# Reading an antibody interface with a BrnT family toxin

The target is a bacterial toxin of the BrnT family, or possibly one domain of it.

Target sequence: MMGIRFEWDETKSRENKRKHGVSFDEAQTVFLDENAIRYYDPDHSEDEDRFIMLGMSFKLRVLVVCHCYRLDDKIIRIVSARRANKKEAAVYPVRKPRCSQRG

The binder is an antibody Fv, beginning as: VH: EVQLVQSGAEVKKPGSSVKVSCKASGYTFTSYDISWVRQAPGQGLEWMGEIESINGNAYYAQKFQGRVTITADESTSTAYMELSSLRSEDTAVYYCARDRMTRNMLDYWGQGTLVTVSS VL: NFMLTQPHSVSESPGKTVTISCTRSSGKIKKRLLQWYQQRPGSAPTTVIYRGDKRPSGVPDRFSGSIDSSSNSASLTISGLKTEDEADYYCQSLDTDLQEKVFGGGTKLTVL

A model of the two together, with the target as the first chain:
């Protein structure tokens, strides 16, 4: 992955898969989508800057991936991931969704 | 030893386009975004847009939407900014700058490229 | 949409202290999203403060930043002024609705 590494809490990945049907292994593939849209999420950035990547996974579904950057921008930490809702999916080439969870 | 080296000054006619390059070295190009910022003579800094290095997507300030195209070539570690339909008010120094997202700052800047638009 | 308003110029003598203000026109100013850049004549900008009050490596501790919520403004304070501090100073923030970086109009600091 282009010299950037991904990390996450494995317990959170399993909980995320159970709750949202999305593993963090799938979520990281959104970062390869050339049509993905990244937003700074001010509502979830009080302790650590949080970003949202809205993009298509290798399973061909549009995801909302909440993440942050670590180790001098060399690591992307995935915090949460879910399928985009109808409004978010409609905004996919244009408008940015909000992160809904903390890491 | 992070460096951003930009292409040389250009003189352009109204209605034409200009493409400025920004070659990065001393770091992993895909780990950081590149912003483009311009400065008209005697005036302040104005953000034009950025490119996400990880996926190649560009974002533009509303003011420049439709006239600016920002691209990158990972194989040469070079970002490009192209501004079309040039007018005299586009005369400015154009900077590229690396975005350090862990600090919310533009941490390294290119030397600037003067683009002069005159008839 | 908002503007960041700075005084056009400030001046002060070597060894003294100067404060440069940056007022956000609408919406609440956010410390984590507030940077200060220094631009010496003929040079590209460099960062002197990020996240409202933090200094990058190599920036002297006589540079400091603060936020005043009541006036919805940020301040860059430079103590022990040196002639080398003569430069233009810009605050910068992020418009999270537009996802655009916004610069203040800039302040010319003269050290006499």
């Amino acid at each position: 992955m282009m010299g950037i590494r991904f990390e996450w809490d494995e317990t959170k990945s399993r909980e995320n898969k159970r709750k949202h049907g999305v593993s963090f292994d799938e979520a990281q593939t959104v970062f390869l989508d050339e049509n993905a849209i990244r937003y700074y999420d001010p509502d979830h950035s009080e302790d650590e800057d949080r970003f949202i990547m809205l993009g298509m996974s290798f399973k061909l579904r549009v995801l909302v991936v909440c993440h942050c950057y670590r180790l001098d921008d060399k690591i992307i930490r995935i915090v949460s991931a879910r399928r985009a809702n109808k409004k978010e999916a409609a905004v996919y080439p244009v408008r940015k969704p909000r992160c809904s969870q903390r890491g | 030893e992070v460096q951003l080296v930009q292409s040389g000054a250009e003189v352009k006619k109204p209605g034409s386009s200009v493409k400025v390059s920004c070659k990065a070295s001393g770091y992993t190009f895909t780990s950081y975004d590149i912003s483009w910022v311009r400065q008209a003579p005697g005036q302040g800094l104005e953000w034009m847009g950025e490119i996400e290095s990880i996926n190649g997507n560009a974002y533009y300030a509303q003011k420049f939407q439709g006239r600016v195209t920002i691209t990158a070539d990972e194989s040469t570690s070079t970002a490009y900014m192209e501004l079309s339909s040039l007018r005299s008010e586009d005369t400015a120094v154009y900077y590229c700058a690396r975005d350090r997202m862990t600090r919310n700052m533009l941490d390294y800047w290119g030397q600037g490229t003067l683009v002069t638009v005159s008839s | 949409n908002f503007m960041l308003t700075q005084p056009h110029s400030v001046s002060e003598s070597p060894g003294k202290t100067v404060t440069i203000s940056c007022t956000r026109s609408s919406g609440k100013i956010k410390k984590r999203l507030l940077q200060w850049y220094q631009q010496r004549p003929g040079s590209a900008p460099t960062t002197v403060i990020y996240r409202g009050d933090k200094r990058p490596s190599g920036v002297p501790d006589r540079f400091s930043g603060s936020i005043d919520s009541s006036s919805n403004s940020a301040s860059l304070t430079i103590s022990g002024l040196k002639t080398e501090d003569e430069a233009d100073y810009y605050c910068q923030s992020l418009d999270t609705d537009l996802q655009e970086k916004v610069f203040g109009g800039g302040t010319k600091l003269t050290v006499l």

The site spans the target strands bearing Arg38, Tyr40, Phe51 and Tyr69, together with acidic loops around Glu34, Asp49 and Asp73. Binder residues are always labelled heavy or light, and are numbered sequentially along each chain. All structures and binding outcomes here are computed, not measured. Each mutant is made from, and compared with, the best design so far, called the incumbent.

## 1. Light p.Arg51Tyr

Light Arg51, in CDR-L2, forms a salt bridge with target Asp49. Benchmarked against the incumbent, the tyrosine mutant ranks lower for predicted binding. It yields no reliable pose, but a neutral ring cannot keep the salt bridge, which plausibly explains the loss.

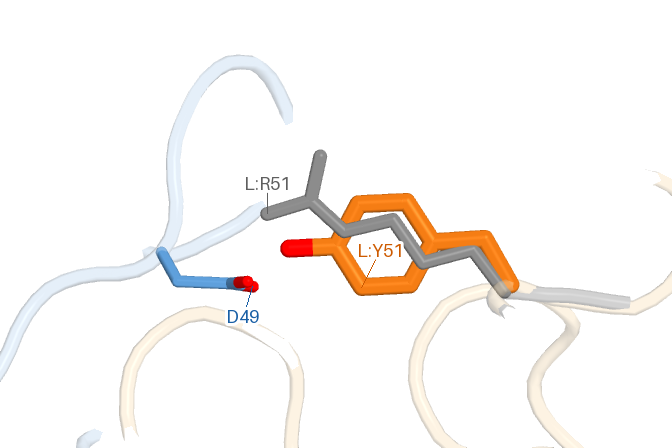
Light p.Arg51Tyr is laid onto the earlier pose by target Asp49, with the old side chain gray, the new one orange and the target blue. Here and below, any dashes link polar atoms that lie close in one sampled model; some don't hold up in repeat predictions, and the text doesn't count them.

## 2. Heavy p.Asn57Ala and light p.Arg32Trp

Heavy Asn57, in CDR-H2, hydrogen-bonds to the target backbone at Glu34 and Ala36. Light Arg32, in CDR-L1, pairs with target Asp49, rests against Glu48 and bonds to the Ser45 backbone. Were the binder to take on both replacements, the expected result would be a loss of binding. The new contacts are uncertain, and this pair alone cannot show which replacement is responsible.

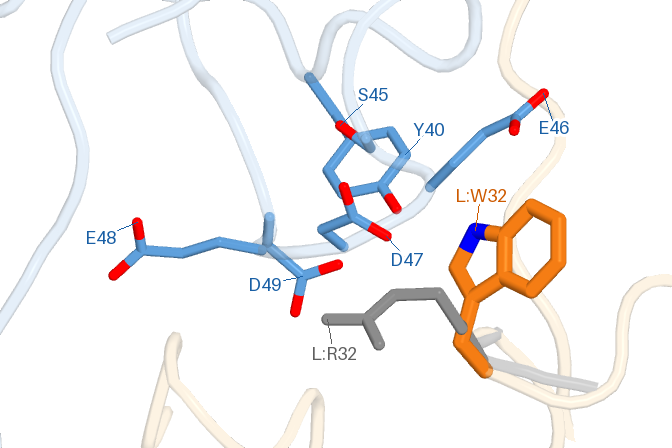
Light p.Arg32Trp is laid onto the earlier pose near target Ser45, Glu48 and Asp49.

## 3. Light p.Thr96Tyr

Light Thr96, in CDR-L3, lies against target Tyr40 and Pro42. Assessed with tyrosine here, the binder is predicted to underperform the incumbent. No dependable pose emerges; perhaps the ring is too large for the space.

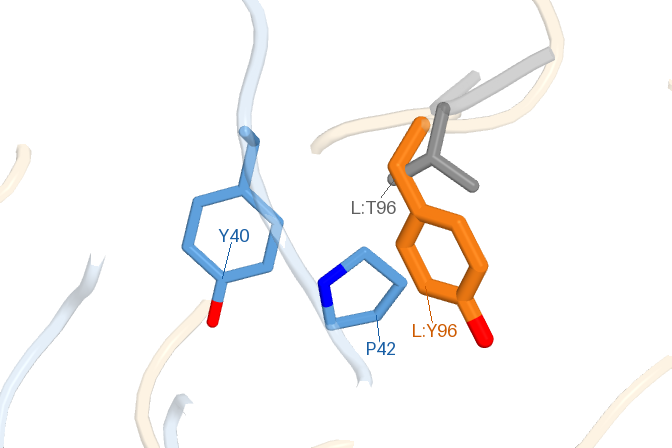
Light p.Thr96Tyr is shown with target Tyr40 and Pro42.

## 4. Heavy p.Asn57Asp

Heavy Asn57 touches target Glu34 and bonds to the backbone there and at Ala36. Predicted binding with aspartate worsens. The mutant cannot be placed with confidence, but a negative charge beside target Asp33 and Glu34 would probably be repelled.

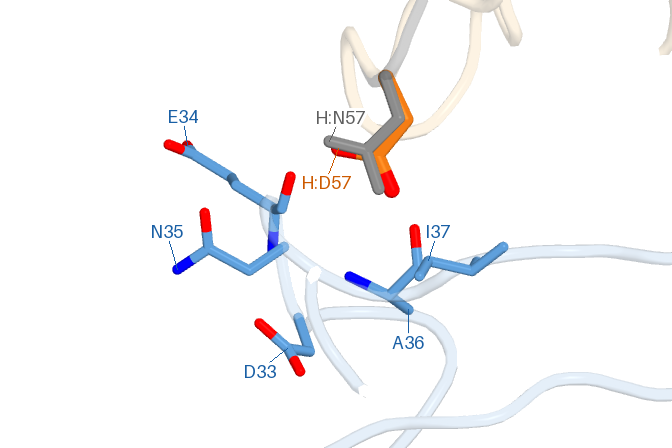
Heavy p.Asn57Asp is laid onto the earlier pose beside target Asp33 through Ile37.

## 5. Heavy p.Tyr32Ala

Heavy Tyr32, in CDR-H1, leans on target Asp72 and Asp73 and bonds to the Asp72 backbone. Against the incumbent, alanine likely ties on predicted binding, and it is not kept.

The alanine makes no stable contact. Heavy Thr102 loses packing on target Tyr69, Asp72 and Asp73 but gains a hydrogen bond to the Asp73 backbone. The ring seems dispensable, perhaps because this bond compensates.

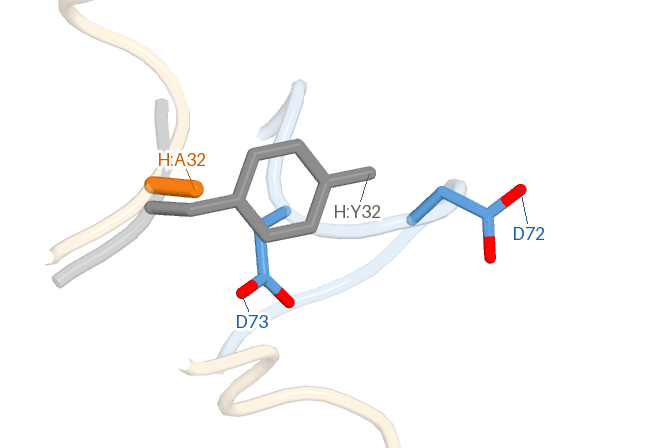
Heavy p.Tyr32Ala is shown with target Asp72 and Asp73.

## 6. Heavy p.Tyr59Arg and light p.Arg32Ser

Heavy Tyr59, in CDR-H2, touches target Ile37 and bonds to the backbone of Ala36 and Arg38, while light Arg32 pairs with target Asp49. Set against the incumbent, this mutant ranks lower for computed binding. Its pose is unresolved. Losing the salt bridge could hurt, as could adding positive charge near target Arg38.

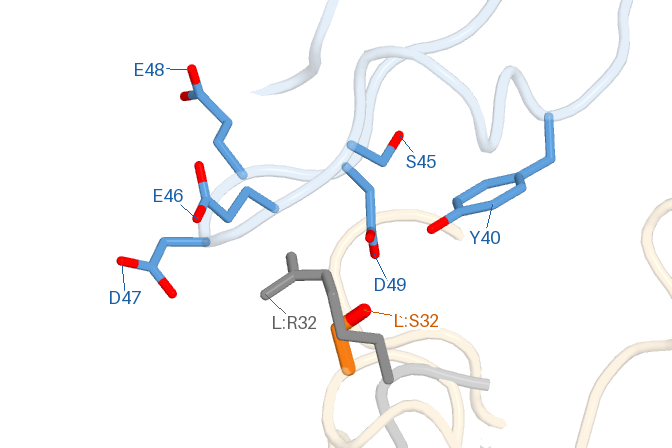
Light p.Arg32Ser is shown with target Tyr40 and Ser45 through Asp49.

## 7. Heavy p.Asn104Pro and light p.Thr96Glu

Heavy Asn104, in CDR-H3, hydrogen-bonds to target Asp49, and light Thr96 meets target Tyr40 and Pro42. Were the binder to adopt this pair, predicted binding would fall. Without a trustworthy pose, we can only reason from chemistry: proline cannot donate the hydrogen bond, and glutamate brings charge into a packing contact.

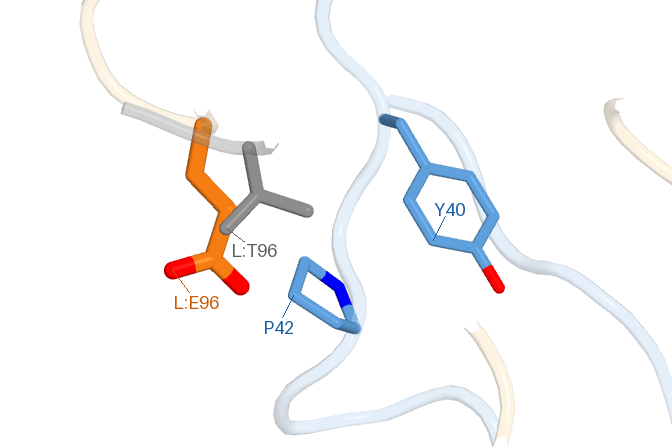
Light p.Thr96Glu appears beside target Tyr40 and Pro42.

## 8. Heavy p.Tyr59Trp and light p.Arg32Asn

Heavy Tyr59 runs along target Ala36 to Arg38, and light Arg32 engages target Ser45, Glu48 and Asp49. Assessed with both replacements, the modelled binder underperforms the incumbent. Its contacts cannot be assigned. Every mutant lacking light Arg32 has lost, suggesting that this acidic loop favors a positive partner, although each also carries a second replacement.

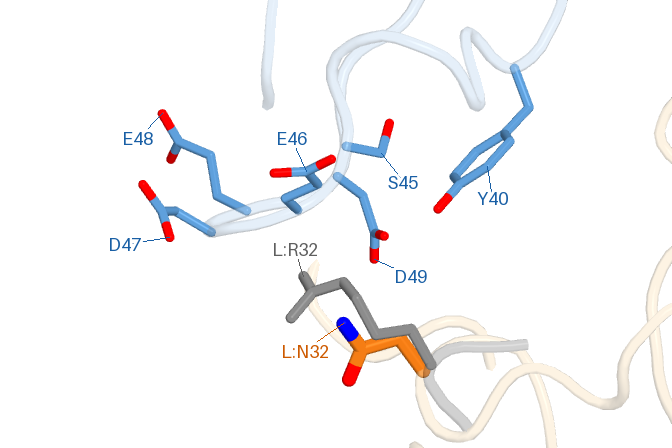
Light p.Arg32Asn appears beside target Ser45, Glu48 and Asp49.

## 9. Heavy p.Glu52Met and heavy p.Arg100Ser

Both original residues form salt bridges: heavy Glu52, in CDR-H2, with target Arg38, and heavy Arg100, in CDR-H3, with target Asp72. Predicted binding with the pair improves greatly, and this mutant becomes the incumbent.

Heavy Met52 packs against target Arg38 and Met53, while heavy Ser100 only grazes target Asp73. Heavy Asn55 gains contacts with target Asp33 and Glu34, and heavy Thr102 loses some packing. Since heavy Asp33 and heavy Glu50 already pair with target Arg38, nonpolar packing may be worth more here than another acid. Neither replacement is tested alone, however, so the credit belongs to the pair.

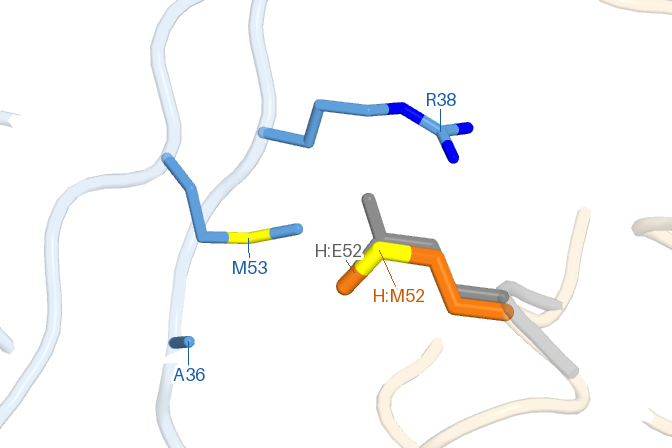
Heavy p.Glu52Met is shown with target Ala36, Arg38 and Met53.

## 10. Heavy p.Asp99Leu

Heavy Asp99, in CDR-H3, scarcely reaches target Asp73. Against the incumbent, leucine likely wins on predicted binding, and it is carried forward.

Leucine merely brushes target Arg38 and Asp73, and heavy Met101 loses its packing on the latter, so the contacts do not explain the gain. Removing a negative charge near an acidic loop is one possible reason.

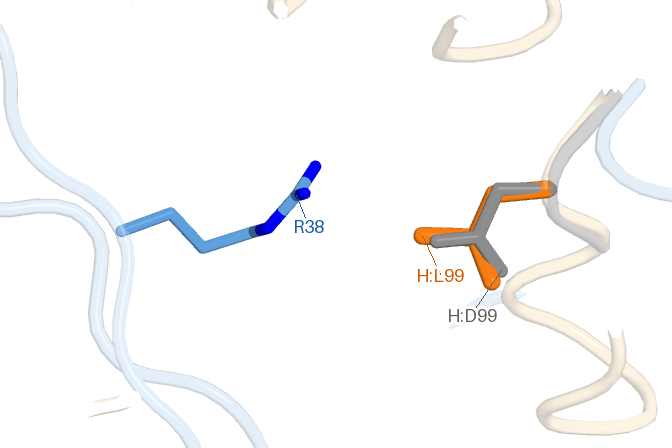
Heavy p.Asp99Leu is shown with target Arg38.

## 11. Heavy p.Asn55Met and light p.Leu33Met

Heavy Asn55, in CDR-H2, touches target Leu32 and Asp33 and bonds to the latter's backbone. Light Leu33, in CDR-L1, rests on target Tyr40. Benchmarked against the incumbent, the double mutant ranks lower for predicted binding.

Light Met33 still meets target Tyr40, while heavy Met55 now lies against target Phe31, Ala36 and Met53. This packing, even with contacts gained at the target's N terminus, may not repay the lost hydrogen bond, though either replacement could be responsible.

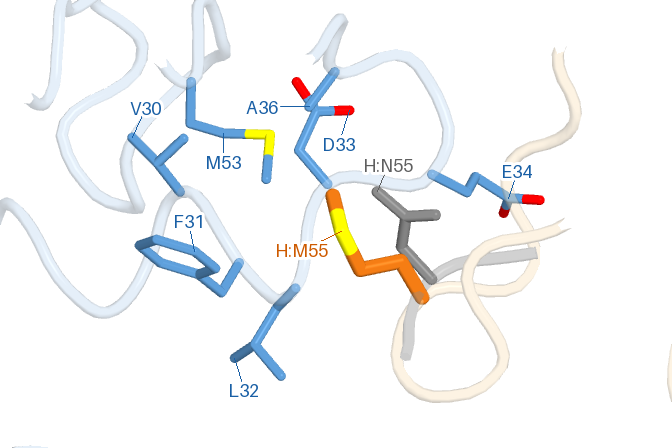
Heavy p.Asn55Met appears among target Phe31, Leu32, Asp33, Ala36 and Met53.

## 12. Light p.Lys30Arg

Light Lys30, in CDR-L1, has no persistent contact with the target. Were the binder to take on arginine, no real change in binding would be expected, so the incumbent stays. Arginine reaches target Pro42, but this apparently peripheral contact seems to add little.

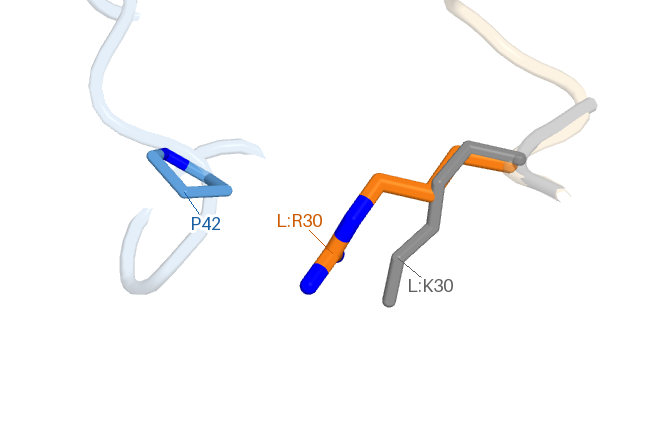
Light p.Lys30Arg is shown with target Pro42.

## 13. Heavy p.Thr28Ser and heavy p.Thr102Lys

Heavy Thr28, in CDR-H1, touches target Gly3. Heavy Thr102, in CDR-H3, hydrogen-bonds to target Asp73 through both its backbone and its hydroxyl. Assessed together, the replacements are predicted to underperform the incumbent.

Heavy Ser28 bonds to the target Gly3 backbone. Heavy Lys102 meets target Tyr69 and keeps only its own backbone's bond to Asp73. The missing hydroxyl is a plausible cause, though not an isolated one.

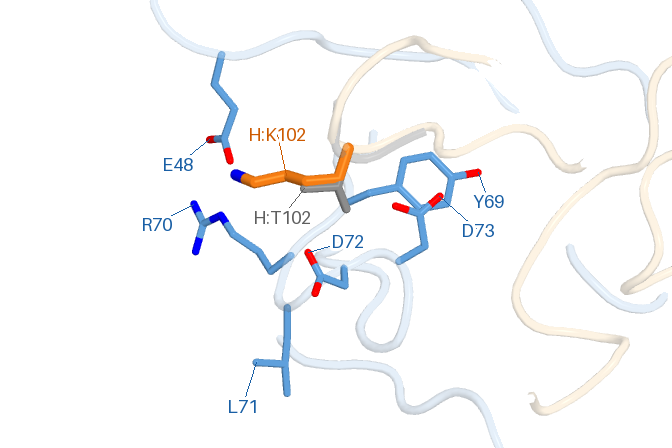
Heavy p.Thr102Lys is shown with target Glu48 and Tyr69 through Asp73.

## 14. Heavy p.Met101Leu and heavy p.Thr102Ser

Heavy Met101, in CDR-H3, nestles among target Arg38, Phe51 and Tyr69, and both it and heavy Thr102 bond to target Asp73. Computed binding with these replacements holds, and the incumbent remains.

Leucine preserves the methionine's contacts. Serine keeps a hydroxyl bond to target Asp73 and touches Tyr69, while heavy Ile54 loses contact with target Ile4. Conserving the chemistry probably accounts for the tie.

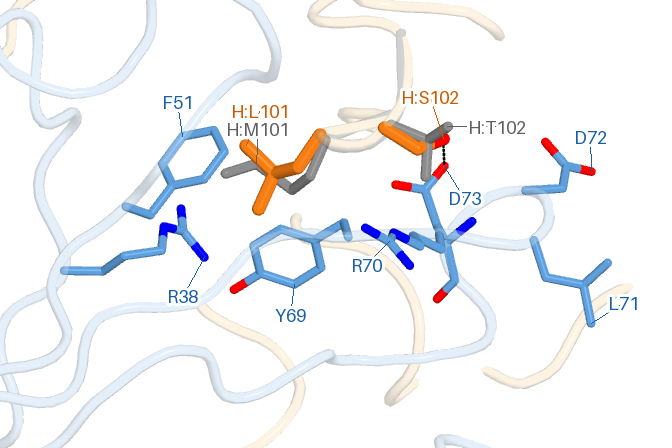
Heavy p.Met101Leu and p.Thr102Ser appear with target Arg38, Phe51, Tyr69 and Asp73.

## 15. Heavy p.Asn55Arg and heavy p.Met101Trp

Heavy Asn55 engages target Leu32 and Asp33, and heavy Met101 contacts target Arg38, Phe51 and Tyr69. Against the incumbent, this pair likely loses on predicted binding, by a wide margin.

Heavy Arg55 touches target Glu34 but lacks the asparagine's hydrogen bond. Heavy Trp101 keeps the same partners, yet the salt bridge from heavy Glu50 to target Arg38 disappears. Either the bulky ring or the added positive charge may disturb that region.

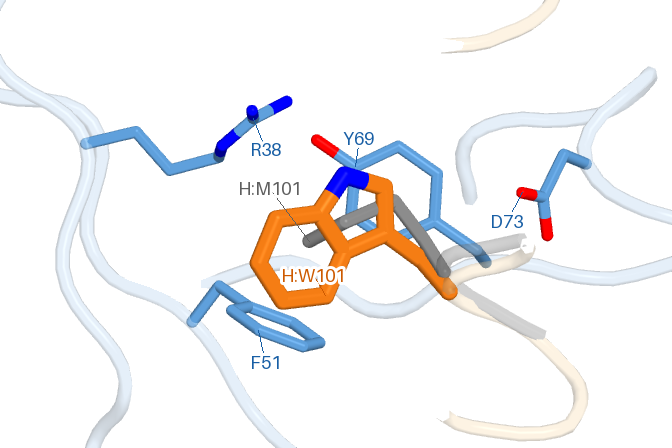
Heavy p.Met101Trp is shown with target Arg38, Phe51, Tyr69 and Asp73.

## 16. Heavy p.Asn57Ala

In the incumbent, heavy Asn57 bonds to the backbone of target Ala36. Benchmarked against that design, the alanine mutant ranks higher for predicted binding and takes its place.

Alanine sits against target Glu34, and heavy Asn55 gains a bond to the target Phe31 backbone, although heavy Ile54 and heavy Tyr59 lose contacts. A small neutral residue may let CDR-H2 settle in a way that aspartate does not. This also points to light p.Arg32Trp as the liability in mutant 2, though the backgrounds differ.

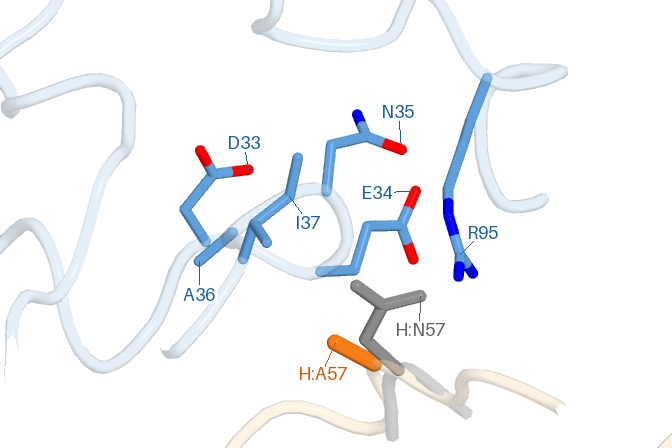
Heavy p.Asn57Ala appears with target Asp33 through Ile37 and Arg95.

## 17. Light p.Leu94Phe

Light Leu94, in CDR-L3, lies against target Tyr40. Were the binder to take on phenylalanine, predicted binding would be about the same, so leucine stays. The ring also meets target Tyr40, and light Thr96 gains contact with target Pro42. Either hydrophobic side chain seems adequate.

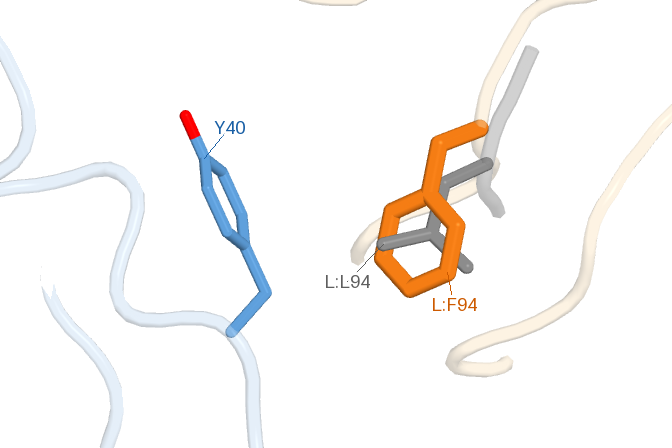
Light p.Leu94Phe is shown with target Tyr40.

## What the target wants

The best design overall is mutant 16, which carries heavy p.Glu52Met, p.Asn57Ala, p.Asp99Leu and p.Arg100Ser and is predicted to bind far better than the start.

Its sequence: VH: EVQLVQSGAEVKKPGSSVKVSCKASGYTFTSYDISWVRQAPGQGLEWMGEIMSINGAAYYAQKFQGRVTITADESTSTAYMELSSLRSEDTAVYYCARLSMTRNMLDYWGQGTLVTVSS VL: NFMLTQPHSVSESPGKTVTISCTRSSGKIKKRLLQWYQQRPGSAPTTVIYRGDKRPSGVPDRFSGSIDSSSNSASLTISGLKTEDEADYYCQSLDTDLQEKVFGGGTKLTVL

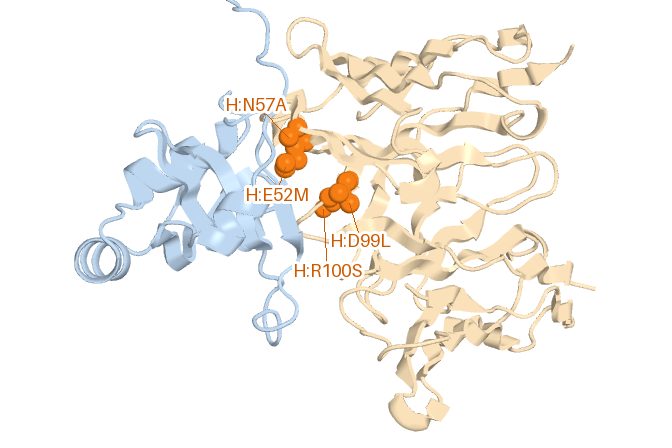
The final complex shows the target in pale blue and the binder in pale orange, with side chains that differ from the start as orange spheres.

Around target Arg38, the predictions favor a mix of charge pairing and nonpolar packing. Heavy Asp33 and heavy Glu50, never varied here, supply salt bridges, while methionine at heavy 52 and methionine or leucine at heavy 101 supply packing. Small polar side chains appear to suit the flanking loops: asparagine at heavy 55 for the backbone of target Phe31 and Asp33, and hydroxyls at heavy 100 and 102 for target Asp73. Single replacements support alanine at heavy 57 and leucine at heavy 99.

On the light chain, the predictions favor arginines at 32 and 51 facing target Asp49, and hydrophobic residues at light 33 and 94 against target Tyr40, whose backbone bonds to light Gln99.

They argue against aspartate at heavy 57 or 99 and tyrosine at light 51 or 96. More tentatively, since the evidence comes from paired replacements, they disfavor giving up light Arg32, placing long side chains at heavy 55 or 102, and putting tryptophan at heavy 101.